Biochemist: The target is a DUF5082 domain-containing protein from Fusobacterium, possibly just one domain of it: MATEENQVILAVVQKEITKVESSIKREKAILKNIDDITATIEHIAEQIEAGTPFPENSAYESYGEWQTSAEKEIKSYHSSLETIDKYRSLLAAYHFYVKNNIPEA

The starting nanobody, numbered sequentially along its chain, is: QVQLVESGGGMVQPGGSLRLSCAASGFTFSDYKMSWVRRAPGKGPEWVSDINKDGDTIWYADSVKGRFTISRDNAKNTLYLQMNSLKPEDTALYYCARIKPGRFRLEDHWGQGTQVTVSS

Modelled complex:
Amino acid sequence: MATEENQVILAVVQKEITKVESSIKREKAILKNIDDITATIEHIAEQIEAGTPFPENSAYESYGEWQTSAEKEIKSYHSSLETIDKYRSLLAAYHFYVKNNIPEA
Amino acid sequence: QVQLVESGGGMVQPGGSLRLSCAASGFTFSDYKMSWVRRAPGKGPEWVSDINKDGDTIWYADSVKGRFTISRDNAKNTLYLQMNSLKPEDTALYYCARIKPGRFRLEDHWGQGTQVTVSS
């Protein structure tokens, strides 16, 4: 039977597990966004090569500006993937702690 | 006609907060992924945040994570950006953008922007 101190520790660890699992669930969306932005960067490069006029009514003033924004966005997605990898390691450590430090009934 | 109208900009001191709104009309707002992009004086455009059509998948640029919150109200056809802990480097013209559905990401419509100025 867990002590009151063990119950407090377990509650804290379970709350952290929930937070980490929520972050990991975003991975599929991140990978899809990376695919979409990669296609965007390729499209921009193709338009520059072809000499296509830059479309009107854009937040960007040129293909170069659009490319810079897209490259910054994809870097942010890769940063998020690195964080998810760290969270997987942390999640494994939390589960190991719960299994080995909180007695069952 | 597709229209996006940003509002809620203004002048605030560092550490202050602002809430931007983007009123959408002329299209089915709930079918579209939406984005905030900003342009600072003397700098190129910077992507700030994306939100999918249902509001359940949200992404932020590293420079605004933890300070900005994107949200949407599909019943009111409105996109929001809550900006907290504002810094002088957040000074920019803020645009909302509609993201065209498709294989690659394309902002196909955007508003005229709302100015945010962070200065003492």

Structural biologist: All the structures and binding outcomes here are computed predictions, not measurements.

Biochemist: What does R103M+L106Y do in the binder's CDR3 loop?

Structural biologist: R103 only grazes target D36 and A39, while L106 rests against target W66. With both substitutions, predicted binding is much stronger, and this variant becomes the template for further changes. The pose shifts, M103 meets target T40 and H43, and Y106 spans T40, H43, I44 and W66. Binder R39 gains a salt bridge to target E61 and binder K100 reaches H43, while binder W47 leaves target E73 and Y77. The larger aromatic ring probably fills the surface better, but this variant cannot divide the credit between the substitutions.

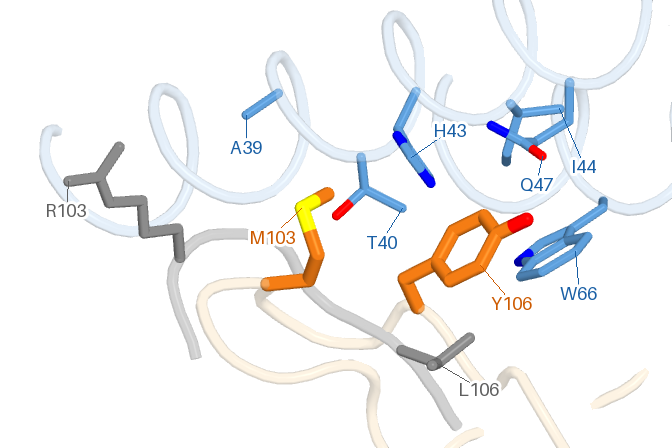
R103M+L106Y is shown with old side chains in gray, new ones in orange, and target A39, T40, H43, I44, Q47 and W66 in blue. These views use one predicted model apiece and draw its polar contacts as dashes; only those that persist from model to model count as bonds in the text.

Biochemist: What about R105M, in the same loop?

Structural biologist: R105 forms a salt bridge with E73 on a target helix. Methionine is predicted to diminish binding sharply. No reliable pose emerges, plausibly because methionine, though long and flexible, has no positive charge to pair with the glutamate.

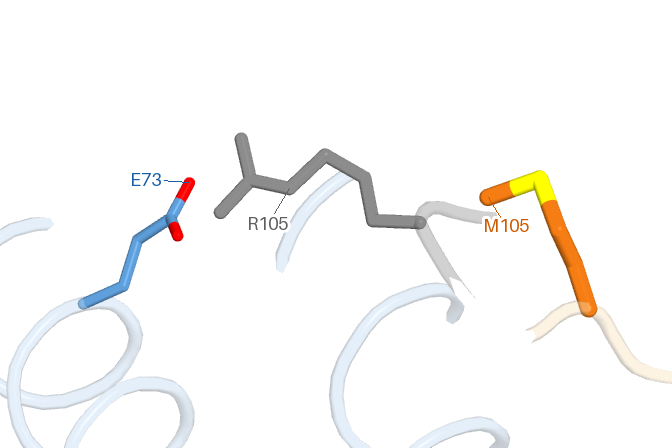
R105M is laid onto the template's pose beside target E73.

Biochemist: And R105S?

Structural biologist: This replaces the same partner of target E73 with a small polar residue. Predicted binding is again far weaker, and the binder cannot be placed with confidence. Polarity alone seems a poor replacement for arginine's charge and reach, so R105 stays.

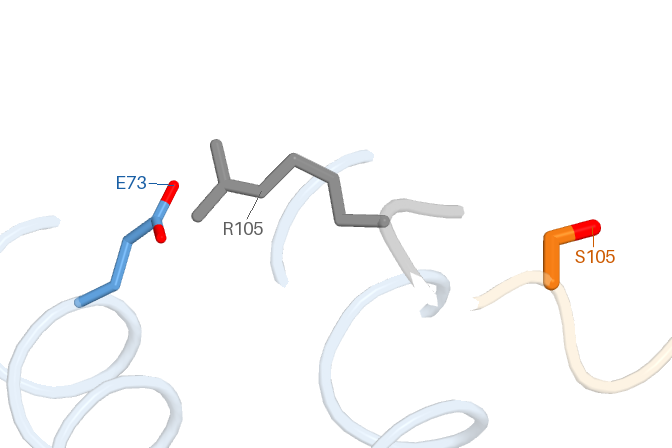
R105S is overlaid on the template's pose near target E73.

Biochemist: How does Y106W+D108W fare?

Structural biologist: In the template, Y106 lies against target T40, H43, I44 and W66, and its CDR3 neighbor D108 just brushes target P55. The pair is predicted to diminish binding greatly, leaving no dependable pose. Tryptophan may be too bulky for the tyrosine's site, but either substitution could be responsible.

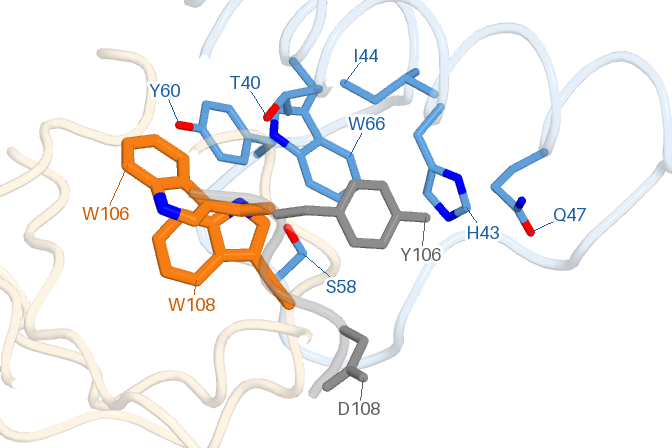
Y106W+D108W is laid onto the template's pose among target T40, H43, I44, Q47, S58, Y60 and W66.

Biochemist: What happens with E107D+D108Y?

Structural biologist: Both CDR3 residues touch the target only lightly, E107 at P55, Y60 and W66, and D108 at P55. Predicted binding is much weaker, with no trustworthy pose. Such faint contacts do not explain the loss. This pair and the previous one both put an aromatic residue at 108, which is suggestive, but neither isolates it.

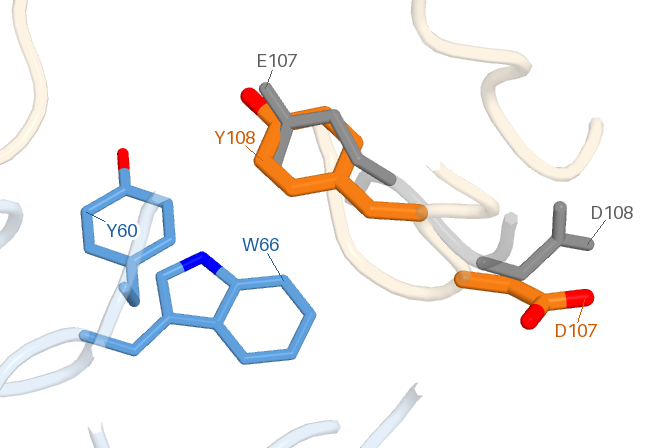
E107D+D108Y is superimposed on the template's pose beside target Y60 and W66.

Biochemist: What does proline do in K100P?

Structural biologist: K100, early in CDR3, leans on target H43. Predicted binding is essentially unchanged, so the template stands. Proline makes no lasting target contact, and binder M103 loses target T40. Meanwhile binder V37 reaches target A59, and binder D62 forms a salt bridge with target R26. These gains and losses may cancel.

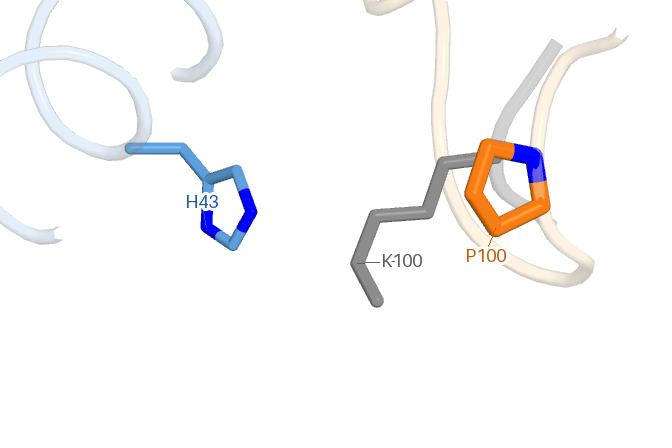
K100P is shown with target H43.

Biochemist: And F104N?

Structural biologist: F104 in CDR3 sits against target D36 and I37, and its backbone hydrogen-bonds to T40. Asparagine is predicted to boost binding, and this variant becomes the template. N104 stays against D36 and hydrogen-bonds to it. Binder R105 also gains contact with D36, while framework residues V37 and Y95 meet target A59 and S58, respectively. An amide that donates hydrogen bonds probably suits this acidic spot better than a nonpolar ring does.

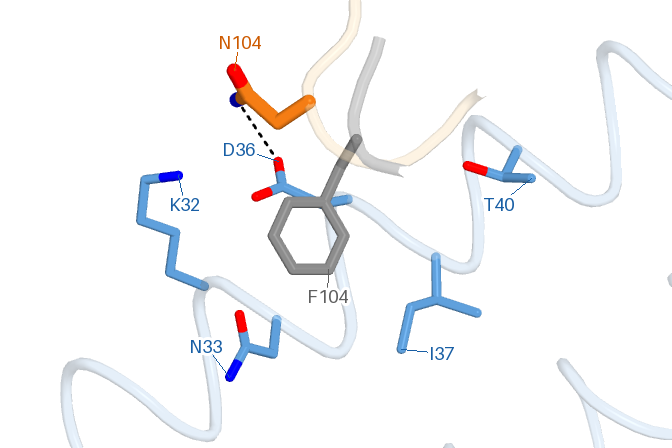
F104N is shown with target K32, N33, D36, I37 and T40.

Biochemist: On that template, what does K100Q do?

Structural biologist: K100 still rests on target H43. With glutamine, predicted binding stays about level. Q100 keeps that packing and adds a hydrogen bond to the histidine, which may do little more than replace one to water. The template keeps lysine.

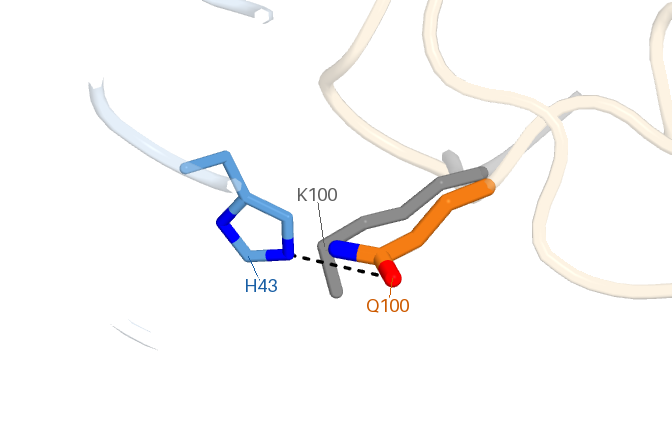
K100Q appears beside target H43.

Biochemist: How about E107F?

Structural biologist: E107 now only skims target Y60 and W66. Phenylalanine makes no appreciable difference to predicted binding and is not carried forward. Its ring settles against W66, and the backbone of binder Y106 gains a hydrogen bond to target T40. The negative charge at 107 appears dispensable, although the added contacts bring no net benefit.

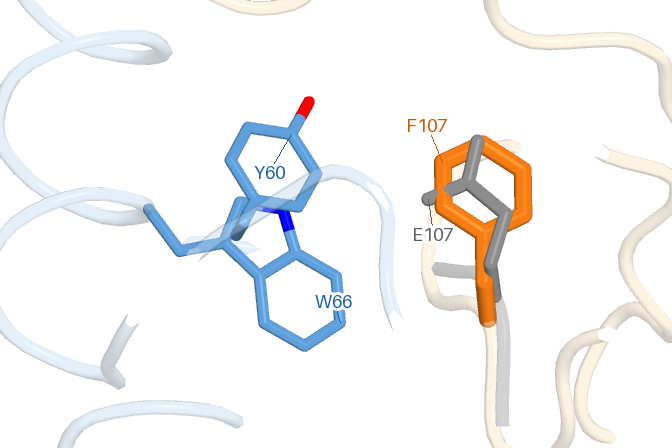
E107F is shown with target Y60 and W66.

Biochemist: What if Y106L restores the original leucine?

Structural biologist: Y106 covers target T40, H43, I44 and W66. Predicted binding is weaker with leucine, which retains T40, H43 and W66 but misses I44. Binder K100 and M103 also lose H43, and binder R105 loses its backbone hydrogen bond to T40. This isolates a contribution from tyrosine, whose greater reach probably helps seat the surrounding loop too.

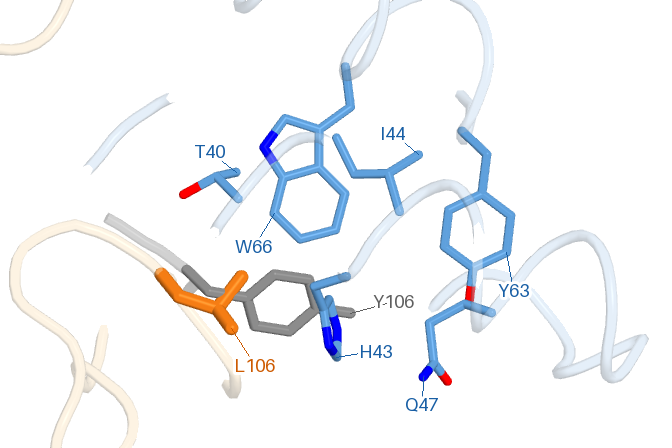
Y106L is shown among target T40, H43, I44, Q47, Y63 and W66.

Biochemist: What does I58T do over in CDR2?

Structural biologist: Binder I58 has no persistent contact with the target in this template. Predicted binding is about the same with threonine, which makes none either. The position seems to lie outside the working interface, and isoleucine stays.

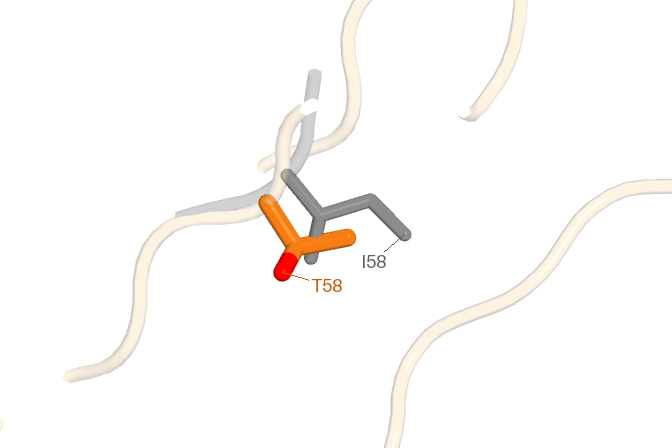
I58T is shown with no target residue close enough to draw.

Biochemist: And Y106S, back in CDR3?

Structural biologist: This removes the ring lying across target T40, H43, I44 and W66. Serine is predicted to diminish binding severely, and no convincing pose is found. It offers a hydroxyl but little packing surface. Together with leucine's milder loss, that suggests the body of the tyrosine matters here.

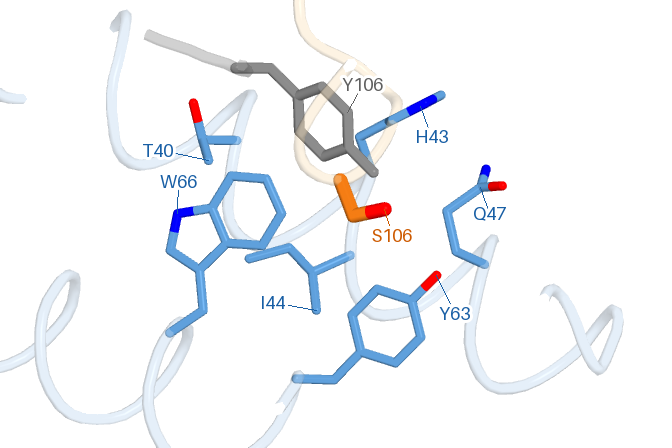
Y106S is laid onto the template's pose among target T40, H43, I44, Q47, Y63 and W66.

Biochemist: What comes of K100V?

Structural biologist: The lysine against target H43 gives way to a short, branched side chain. Predicted binding holds steady, and the template is unchanged. V100 has no stable target contact, while binder W110 gains packing against target P55 and loses its hydrogen bond to S58. As with proline, touching H43 from position 100 looks optional.

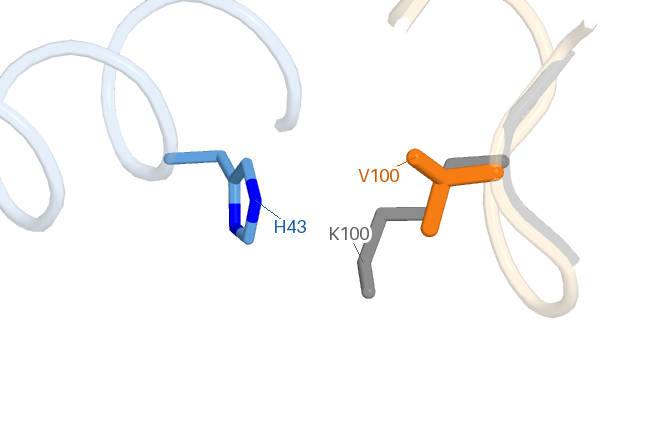
K100V is shown near target H43.

Biochemist: How does E107L compare with the template?

Structural biologist: E107 makes only glancing contact with target Y60 and W66. Here predicted binding is far weaker. Leucine hardly reaches W66 and the pose shifts, with binder N104 losing its hydrogen bond and packing at target D36, and binder K100 leaving H43. That rearrangement may account for the drop. Losing the charge is not explanation enough, since phenylalanine is tolerated, and the contacts do not reveal why leucine moves the binder.

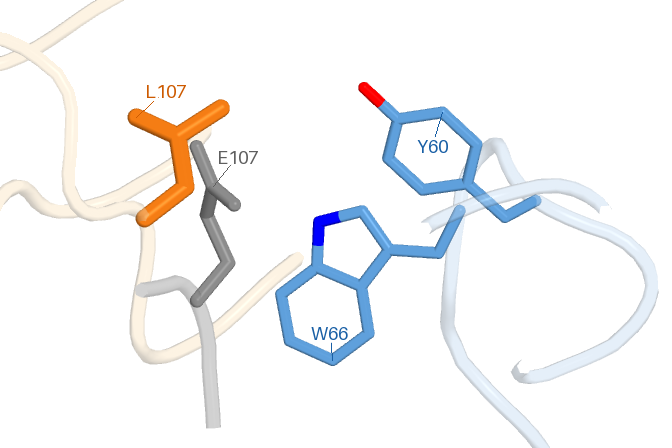
E107L appears with target Y60 and W66.

Biochemist: What does R105S do now that the template carries N104?

Structural biologist: Here R105 lies against target D36 and I37, hydrogen-bonds through its backbone to T40, and forms the salt bridge to E73. Serine is predicted to diminish binding, though less drastically than on the earlier template. In a shifted pose, S105 touches D36 and makes backbone hydrogen bonds with T40, but loses I37 and E73. Binder K33 gains a salt bridge to target D36, while binder D50 comes close to the like-charged E73. The missing arginine salt bridge and that repulsion probably outweigh the gains.

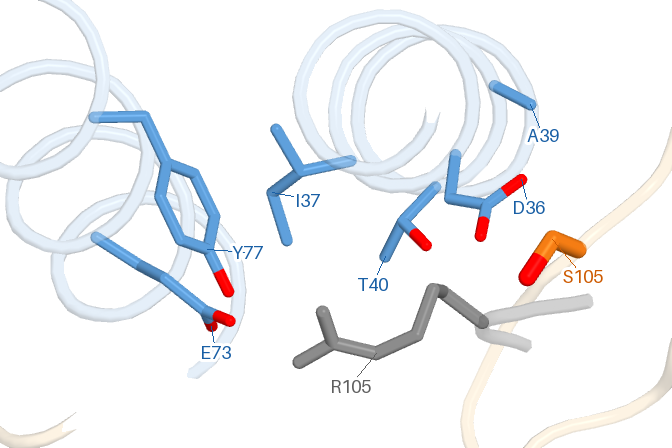
R105S is shown with target D36, I37, A39, T40, E73 and Y77.

Biochemist: What about K53E+K100Q?

Structural biologist: K53 in CDR2 has no consistent target contact, and K100 lies on target H43. The combination leaves predicted binding much as it is and is not adopted. E53 does not engage the target either, which probably explains why the charge reversal is tolerated. Q100 again packs against H43 and hydrogen-bonds to it, while binder W110 loses its hydrogen bond to target S58.

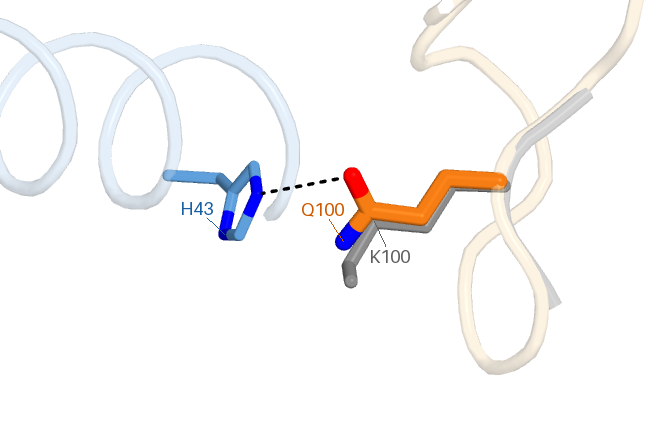
The K100Q substitution of this variant is shown with target H43.

Biochemist: And I58T+K100Q?

Structural biologist: Binder I58 has no regular partner on the target, whereas K100 touches target H43. Predicted binding is comparable to the template's. T58 remains unengaged, and Q100 makes the same packing and hydrogen bond with H43. Each substitution is neutral alone, and combining them reveals no hidden benefit.

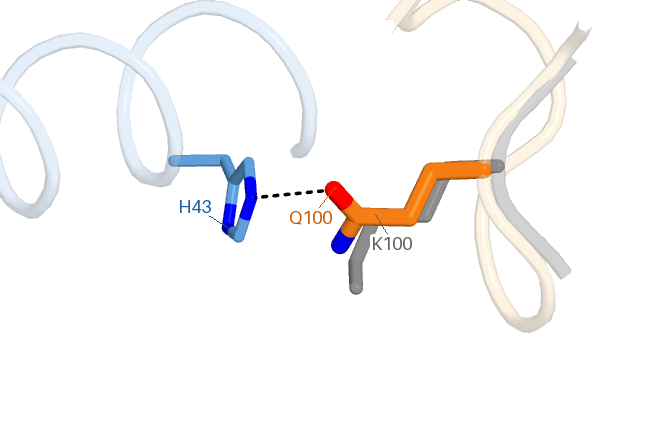
This variant's K100Q substitution appears beside target H43.

Biochemist: Which design comes out best overall?

Structural biologist: The template carrying R103M+F104N+L106Y does. Its predicted binding is much stronger than the starting nanobody's, with moderate confidence in the modeled interface. Its sequence is: QVQLVESGGGMVQPGGSLRLSCAASGFTFSDYKMSWVRRAPGKGPEWVSDINKDGDTIWYADSVKGRFTISRDNAKNTLYLQMNSLKPEDTALYYCARIKPGMNRYEDHWGQGTQVTVSS

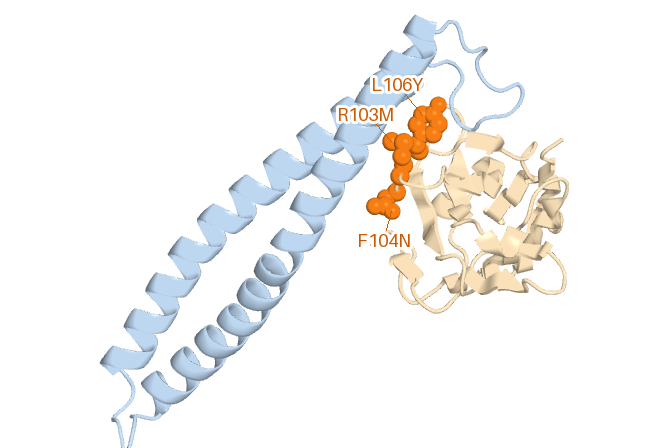
The whole final complex shows the target in pale blue and the binder in pale orange, with the side chains changed by R103M+F104N+L106Y as orange spheres.

Biochemist: So what does this target want from a binder?

Structural biologist: The predictions favor a CDR3 that matches both the acidic and the nonpolar parts of the target's helices. That means a hydrogen-bonding amide at binder position 104 for target D36, a long, positive arginine at 105 for target E73, and tyrosine at 106 to cover target T40, H43, I44 and W66. Binder M103 ends up against target A39 and H43, though its own contribution is never isolated.

The framework supplies a second patch, which these substitutions do not test. Binder R39 forms salt bridges with target E61 and E65, while binder V37, P45, Y95 and W110 gather along the target loop from N57 to Y60.

Binder positions 53, 58 and 100 tolerate the substitutions tried without any predicted gain. The predictions argue against uncharged replacements at 105, smaller side chains at 106, and leucine at 107, even though phenylalanine is accepted there. They also disfavor Y106W+D108W and E107D+D108Y, without showing which member of each pair is at fault.